The starting design is a nanobody modelled against a largely helical face of a DinB family protein from Mucilaginibacter. All structures and binding outcomes here are computer predictions of the interface, not measurements.

Target sequence: MTTIAQKLQDSLQQILSNDPWYGPATYDIIENITFEAAYEVPQGSVHSIAGILLHMLGWTQEVTDRMQGQTAGEPAGGDWPDPGHPDDDKWKQLIADFKLANVTLAGVIQKFPGSKWDEPINDHRDPELGGKGVSYQALIEGLIQHHVYHSGQIALLNRIVG

Starting nanobody, numbered sequentially along the chain: QVQLVESGGGSVQAGGSLRLSCAASGNTFIINVMGWFRQGPGKEREGVASIRTDTGSTYYTDSVKGRFTISQDNAKNTIYLQMNSLKPEDTAMYFCAGATFLYFNTVKVKNFRYWGRGTQVTVSS

Structure prediction before any mutation:
Amino acid sequence: MTTIAQKLQDSLQQILSNDPWYGPATYDIIENITFEAAYEVPQGSVHSIAGILLHMLGWTQEVTDRMQGQTAGEPAGGDWPDPGHPDDDKWKQLIADFKLANVTLAGVIQKFPGSKWDEPINDHRDPELGGKGVSYQALIEGLIQHHVYHSGQIALLNRIVG
Amino acid sequence: QVQLVESGGGSVQAGGSLRLSCAASGNTFIINVMGWFRQGPGKEREGVASIRTDTGSTYYTDSVKGRFTISQDNAKNTIYLQMNSLKPEDTAMYFCAGATFLYFNTVKVKNFRYWGRGTQVTVSS
Repeated sequence: MTTIAQKLQDSLQQILSNDPWYGPATYDIIENITFEAAYEVPQGSVHSIAGILLHMLGWTQEVTDRMQGQTAGEPAGGDWPDPGHPDDDKWKQLIADFKLANVTLAGVIQKFPGSKWDEPINDHRDPELGGKGVSYQALIEGLIQHHVYHSGQIALLNRIVG
Repeated sequence: QVQLVESGGGSVQAGGSLRLSCAASGNTFIINVMGWFRQGPGKEREGVASIRTDTGSTYYTDSVKGRFTISQDNAKNTIYLQMNSLKPEDTAMYFCAGATFLYFNTVKVKNFRYWGRGTQVTVSS
């Protein structure tokens, strides 16, 4: 019998590395991008590819902390960290860090108590809703959607700058 | 859950040495950076040293470079702070901290979400 944890892990792995039906997986997209392209900000864009991947990394880490019961908020490094100057080693390290963050999150999903998936996260930012967050399951589903959304932006930007 | 427990604090004469330990337990696999922070009397908590648990890469604040060494024993889920050539201004409550954060190699308080209760270090003249 497939658990909620297994379904969420499978979905996360599918969009990151396992041939999703809608197009290329996130890791296939980012591993084919040069560091020069990754730090370009073309006309009409606010963010570079590196900026978008940093944003995805920060939210992956924030979600990991929320799964531990931490109070929901913006990522510790900010919503949109500055990618800084172009650098090939930096770009490769960012890809590696993003992969590590998602391996870590997959482990957190695997270990998460099955009885808690319907419970709200620790989010007190909307008192009209009784200070409740979305469920833990909805949090993970939302992060998966967030990865796909930004992967599409990265793929399009790479065609423009690459 | 992640829990961090410091040990090894105490009193020492200026010029002396102490070794702090921090044992991590629980979901330790989520911790990508561990570090030491300190808070002196009437002062704000400040970073001392940090280490990336996967690479062993270290960072030190300028005031402790050459005197303090952070290290890890991953088999024991433990980090250490070897403090040599201690000065009275090193007197503080020392805290172990952990982070999922990977963006910078840093010792900024805001980047660390998991904290121990602290261990007192007192350096007398």

The binder's CDR1 rests F29 and I30 on the surface around target T104, while R52 in CDR2 forms a salt bridge with target D97. From CDR3, T100, R113 and Y114 converge on target D65, and L102 and Y103 lie against target D97 and L54, respectively.

The first design substitutes D to L at position 54 in CDR2, with T to L at position 100 and L to H at position 102 in CDR3. Computed binding goes down sharply. No reliable pose emerges, but leucine cannot make the side-chain hydrogen bond that binder T100 gives target D65, which is one plausible cost. The starting design remains the incumbent.

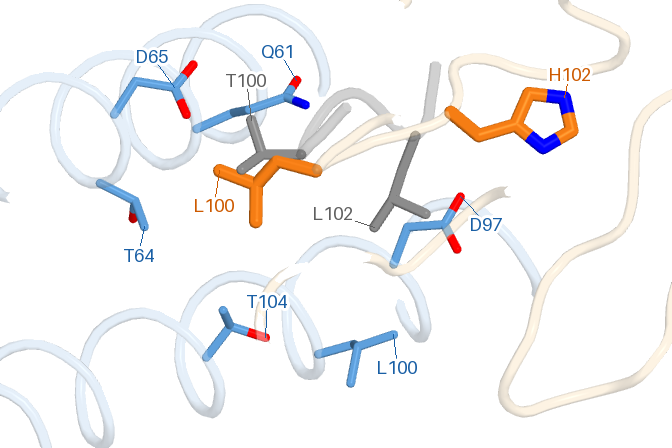
T to L at position 100 and L to H at position 102 are shown with old side chains gray, new ones orange, and target residues, including Q61, D65 and D97, blue. Each close-up shows one of several predicted models, with close polar atoms joined by dashes; the discussion ignores those that don't recur across predictions.

Changing F to Y at position 29, L to P at position 102 and Y to F at position 103 is predicted to impair binding severely. The binder's placement becomes uncertain. Tyrosine adds a hydroxyl where F29 lies against target G107 and V108, and proline restricts the CDR3 backbone, so either could contribute.

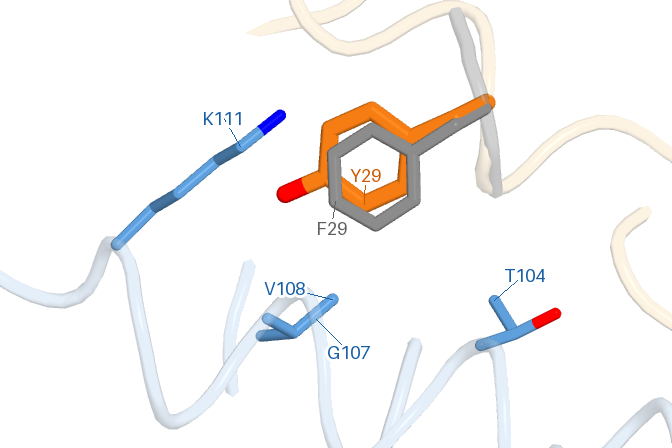
F to Y at position 29 appears beside target T104, G107, V108 and K111.

A design with N to K at position 27 in CDR1, plus L to F at position 102 and N to Y at position 111 in CDR3, comes out far behind in the prediction. It has no dependable pose. Binder N27 had hydrogen-bonded to target Q68, and a ring may fit poorly where L102 met target D97.

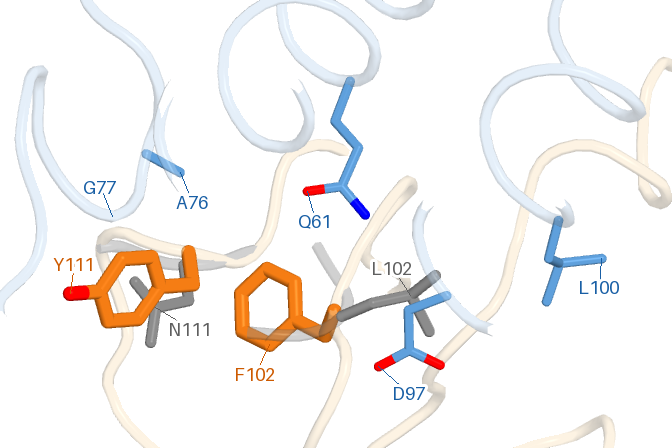
L to F at position 102 and N to Y at position 111 are overlaid on the earlier pose, near target A76, G77 and D97.

With I to V at position 30, Y to L at position 103 and N to G at position 111, the modelled interface improves. The smaller V30 keeps isoleucine's contacts with target T64, Q68 and T104. Binder residue 103 trades target L54 for the nonpolar L57 and P81, G111 only grazes target A76, and T100 shifts its packing to target Q61 and T64. No substitution can be credited alone, and all three enter the new incumbent.

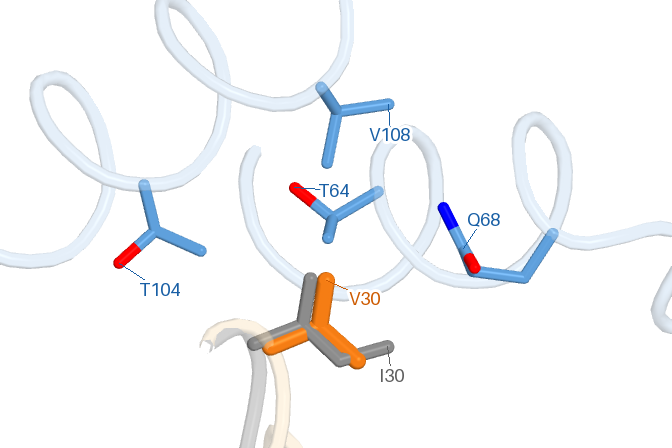
I to V at position 30 is shown among target T64, Q68, T104 and V108.

Predicted affinity decreases in the following way only after both changes are made together.

Substituting F to Y at position 101 and R to T at position 113, both in CDR3, decreases predicted affinity. Y101 covers target A76 and G77 as phenylalanine did. T113 hydrogen-bonds to target D65 but loses arginine's salt bridges to target E62 and D65, making the missing charge the likelier cause.

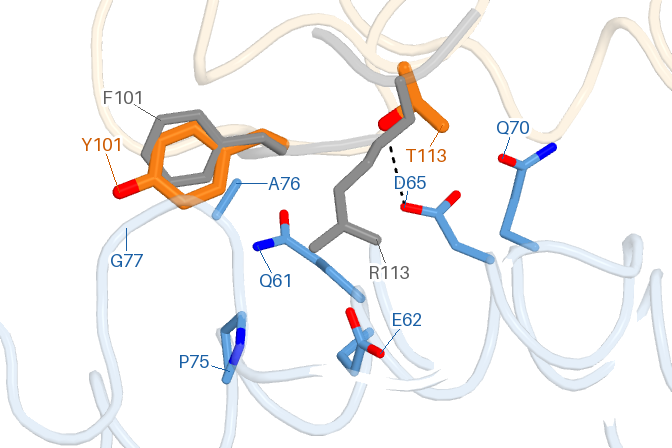
R to T at position 113 and F to Y at position 101 appear with target E62, D65, A76 and G77.

When CDR3 takes T to G at position 100, K to F at position 110 and R to K at position 113, computed binding goes down. Lysine preserves the salt bridges but not arginine's hydrogen bond to the target E74 backbone. G100 loses the hydrogen bonds to target Q61 and D65. F110 gains target A76 and G77 while binder F101 loses them, suggesting little net benefit.

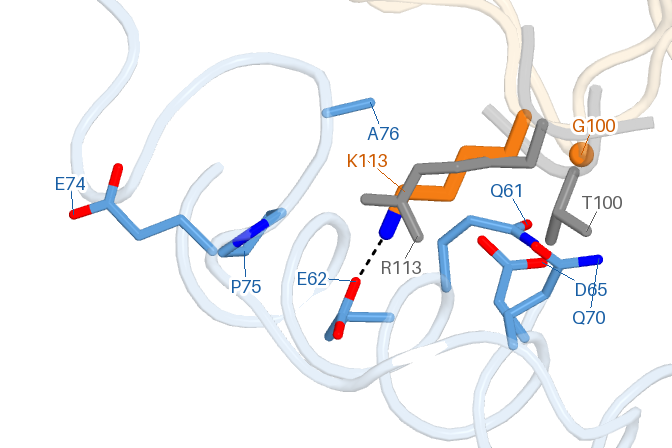
R to K at position 113 and T to G at position 100 are drawn with target Q61, E62, D65 and E74.

F to I at position 29, T to Q at position 100 and G to L at position 111 together make the modelled interface deteriorate sharply. Without a settled pose, the cause is unclear. The design gives up both the flat ring against target G107 and the compact polar side chain beside target Q61.

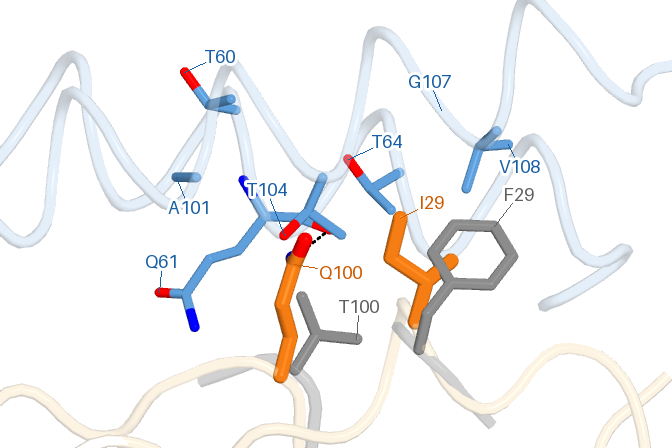
T to Q at position 100 and F to I at position 29 appear near target Q61, T64, T104 and V108.

Combining N to G at position 32 in CDR1, L to H at position 102 and R to G at position 113 greatly decreases predicted affinity. The model cannot place the binder reliably. Glycine removes the charge paired with target E62 and D65, and histidine replaces a nonpolar contact with target Q61 and D97; both probably matter.

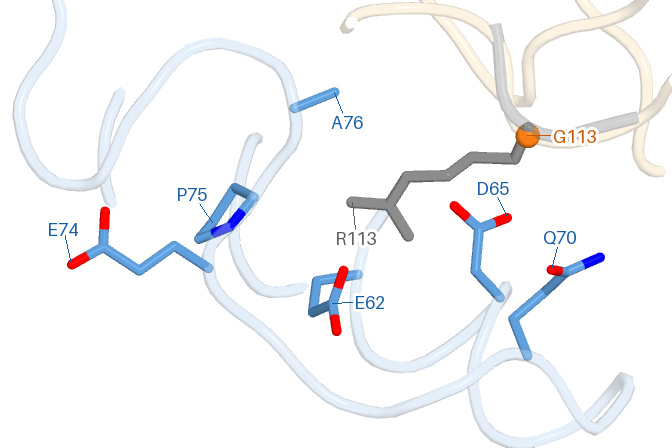
R to G at position 113 is shown opposite target E62, D65, Q70 and E74.

With I to V at position 31 and N to H at position 32 in CDR1, plus F to L at position 101, computed binding goes up. Whereas N32 only brushed target L100, H32 rests against target L100 and T104 and hydrogen-bonds to the latter. V31 makes no lasting contact, and L101 has less hold on target A76 and G77 than phenylalanine. Histidine's polar ring is a plausible source of the gain, though it is not tested alone. This design becomes the incumbent.

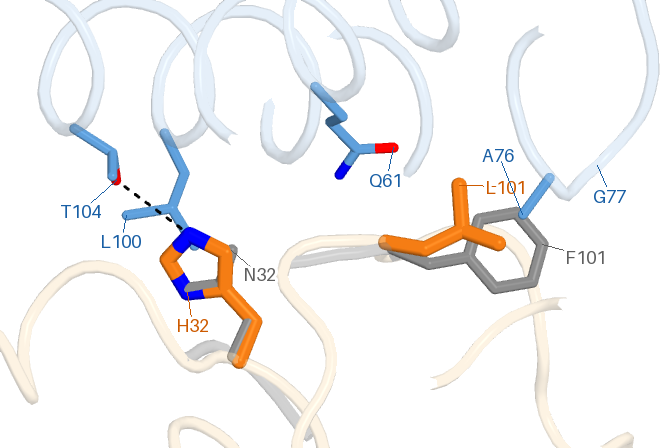
F to L at position 101 and N to H at position 32 appear with target A76, G77, L100 and T104.

D to Q at position 54, L to I at position 102 and Y to E at position 114 leave the design far behind in the prediction. Q54 removes a negative charge near target D97 and touches target L100. However, I102, branched closer to the backbone, loses leucine's packing on target Q61, D97 and L100. E114 abandons tyrosine's contacts with target D65 and Q70, perhaps repelled by the acidic patch.

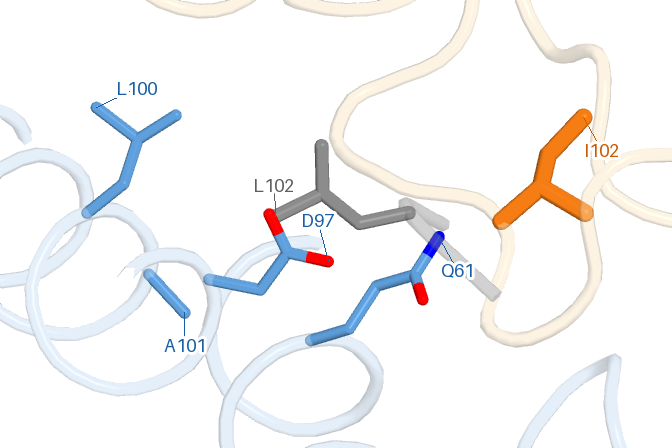
L to I at position 102 is drawn among target Q61, D97, L100 and A101.

After F to Y at position 29, L to V at position 101 and Y to P at position 114, predicted affinity decreases steeply. No trustworthy pose remains. Proline cannot reproduce the hydrogen bond from Y114 to target D65. Tyrosine at position 29 again accompanies a large drop, but again alongside a proline, so its own effect is unresolved.

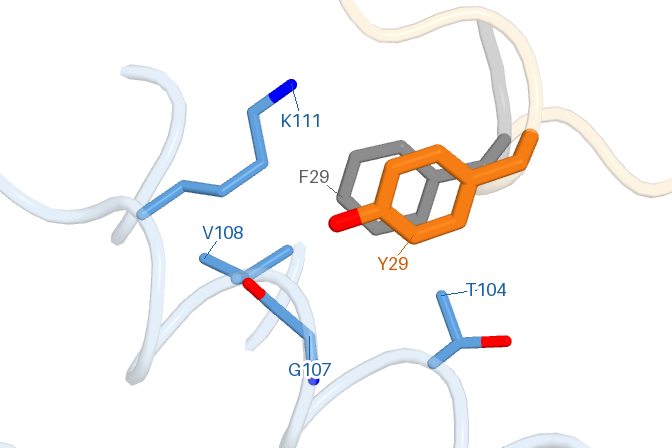
F to Y at position 29 is overlaid on the earlier pose beside target T104, G107, V108 and K111.

Pairing N to G at position 27 with L to Y at position 103 is predicted to improve binding. G27 forfeits the hydrogen bond to target Q68. The restored Y103 keeps target L54, exchanges L57 for L94 and adds a backbone hydrogen bond to target D97, while binder F104 gains target P81. These gains appear to outweigh the loss, and both substitutions are carried forward.

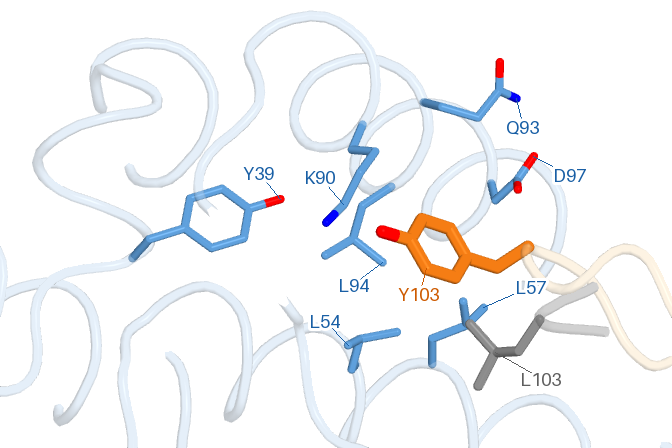
L to Y at position 103 appears among target L54, L57, L94 and D97.

With T to Q at position 100 and L to N at position 101, the modelled interface deteriorates badly. The pose is unresolved. Since L101 only skimmed target Q61 and G77, the likelier problem is that the longer glutamine cannot match threonine's fit against target D65.

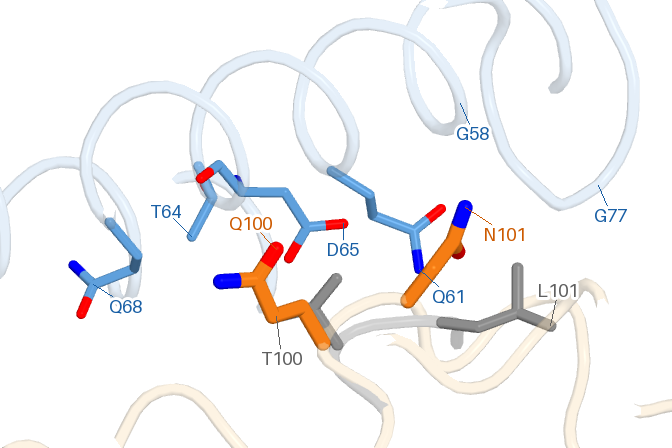
T to Q at position 100 and L to N at position 101 are overlaid on the earlier pose near target Q61, D65 and G77.

A design carrying G to N at position 27, T to V at position 53 in CDR2 and V to I at position 107 in CDR3 comes out ahead in the prediction. N27 recovers its hydrogen bond to target Q68. Binder positions 53 and 107 have no persistent contact before or after, although indirect effects are possible. The incumbent takes all three substitutions.

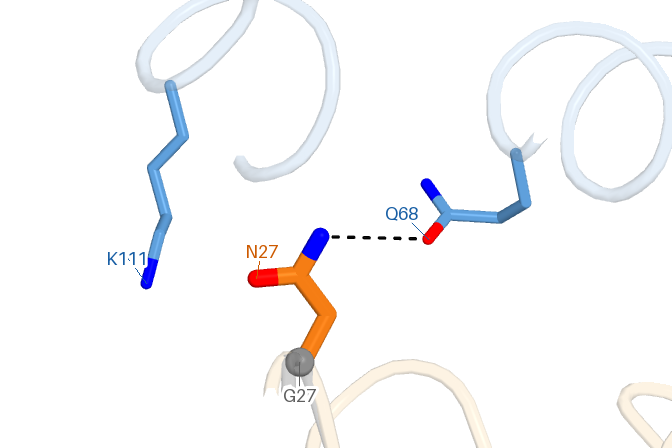
G to N at position 27 is shown with target Q68 and K111.

Substituting A to V at position 99, Y to L at position 103 and F to L at position 104, all in CDR3, sends computed binding far down. Position 99 stays off the target. L103 touches target G77 instead of L54, L94 and D97, and L104 loses phenylalanine's hold on target L54, G77 and P81. Because L103 appeared in an earlier improvement, losing F104 or both rings together is the likelier explanation.

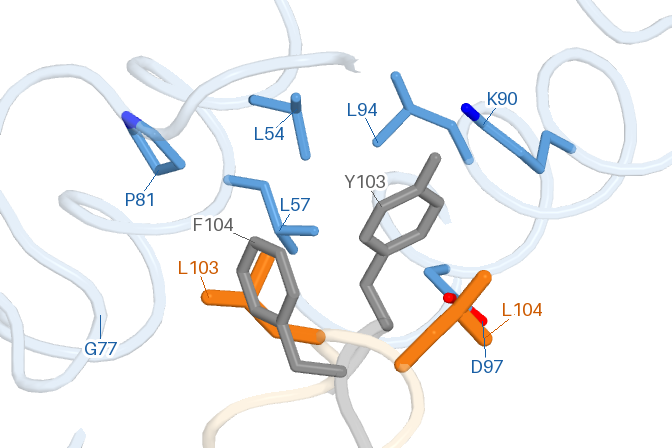
Y to L at position 103 and F to L at position 104 appear with target L54, G77, P81 and L94.

The best design overall is the incumbent that regains N27, and its predicted binding is far better than the start's. It differs from the start by V30, V31, H32, V53, L101, I107 and G111.

Final sequence: QVQLVESGGGSVQAGGSLRLSCAASGNTFVVHVMGWFRQGPGKEREGVASIRVDTGSTYYTDSVKGRFTISQDNAKNTIYLQMNSLKPEDTAMYFCAGATLLYFNTIKVKGFRYWGRGTQVTVSS

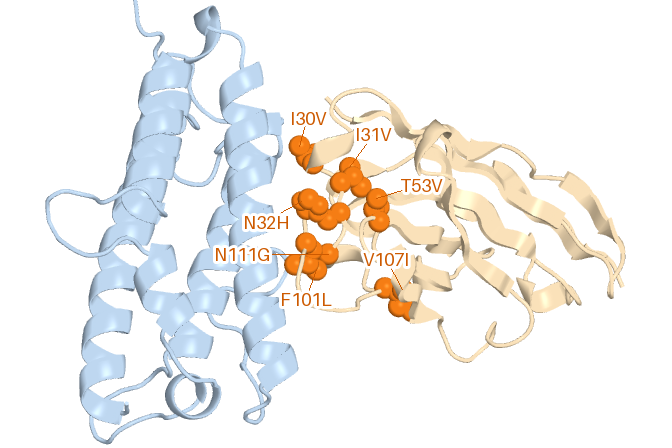
The final complex shows the target in pale blue and the binder in pale orange, with side chains that differ from the start as orange spheres.

The predictions favor a binder that meets the target's acidic E62 and D65 patch with arginine at position 113, supported by the hydroxyl-bearing T100 and Y114. They favor leucine at binder position 102 against target D97, L100 and A101, with binder R52 pairing with D97, and aromatic rings at positions 103 and 104 around target L54. In CDR1, they favor F29 and a small aliphatic residue at position 30 near target T104, with H32 and N27 hydrogen-bonding to target T104 and Q68, respectively. Binder positions 31, 53, 101, 107 and 111 accept some change. Although no substitution is tested alone, the predictions argue against replacing binder F29, T100, L102, R113 or Y114, and against removing the rings at positions 103 and 104 together.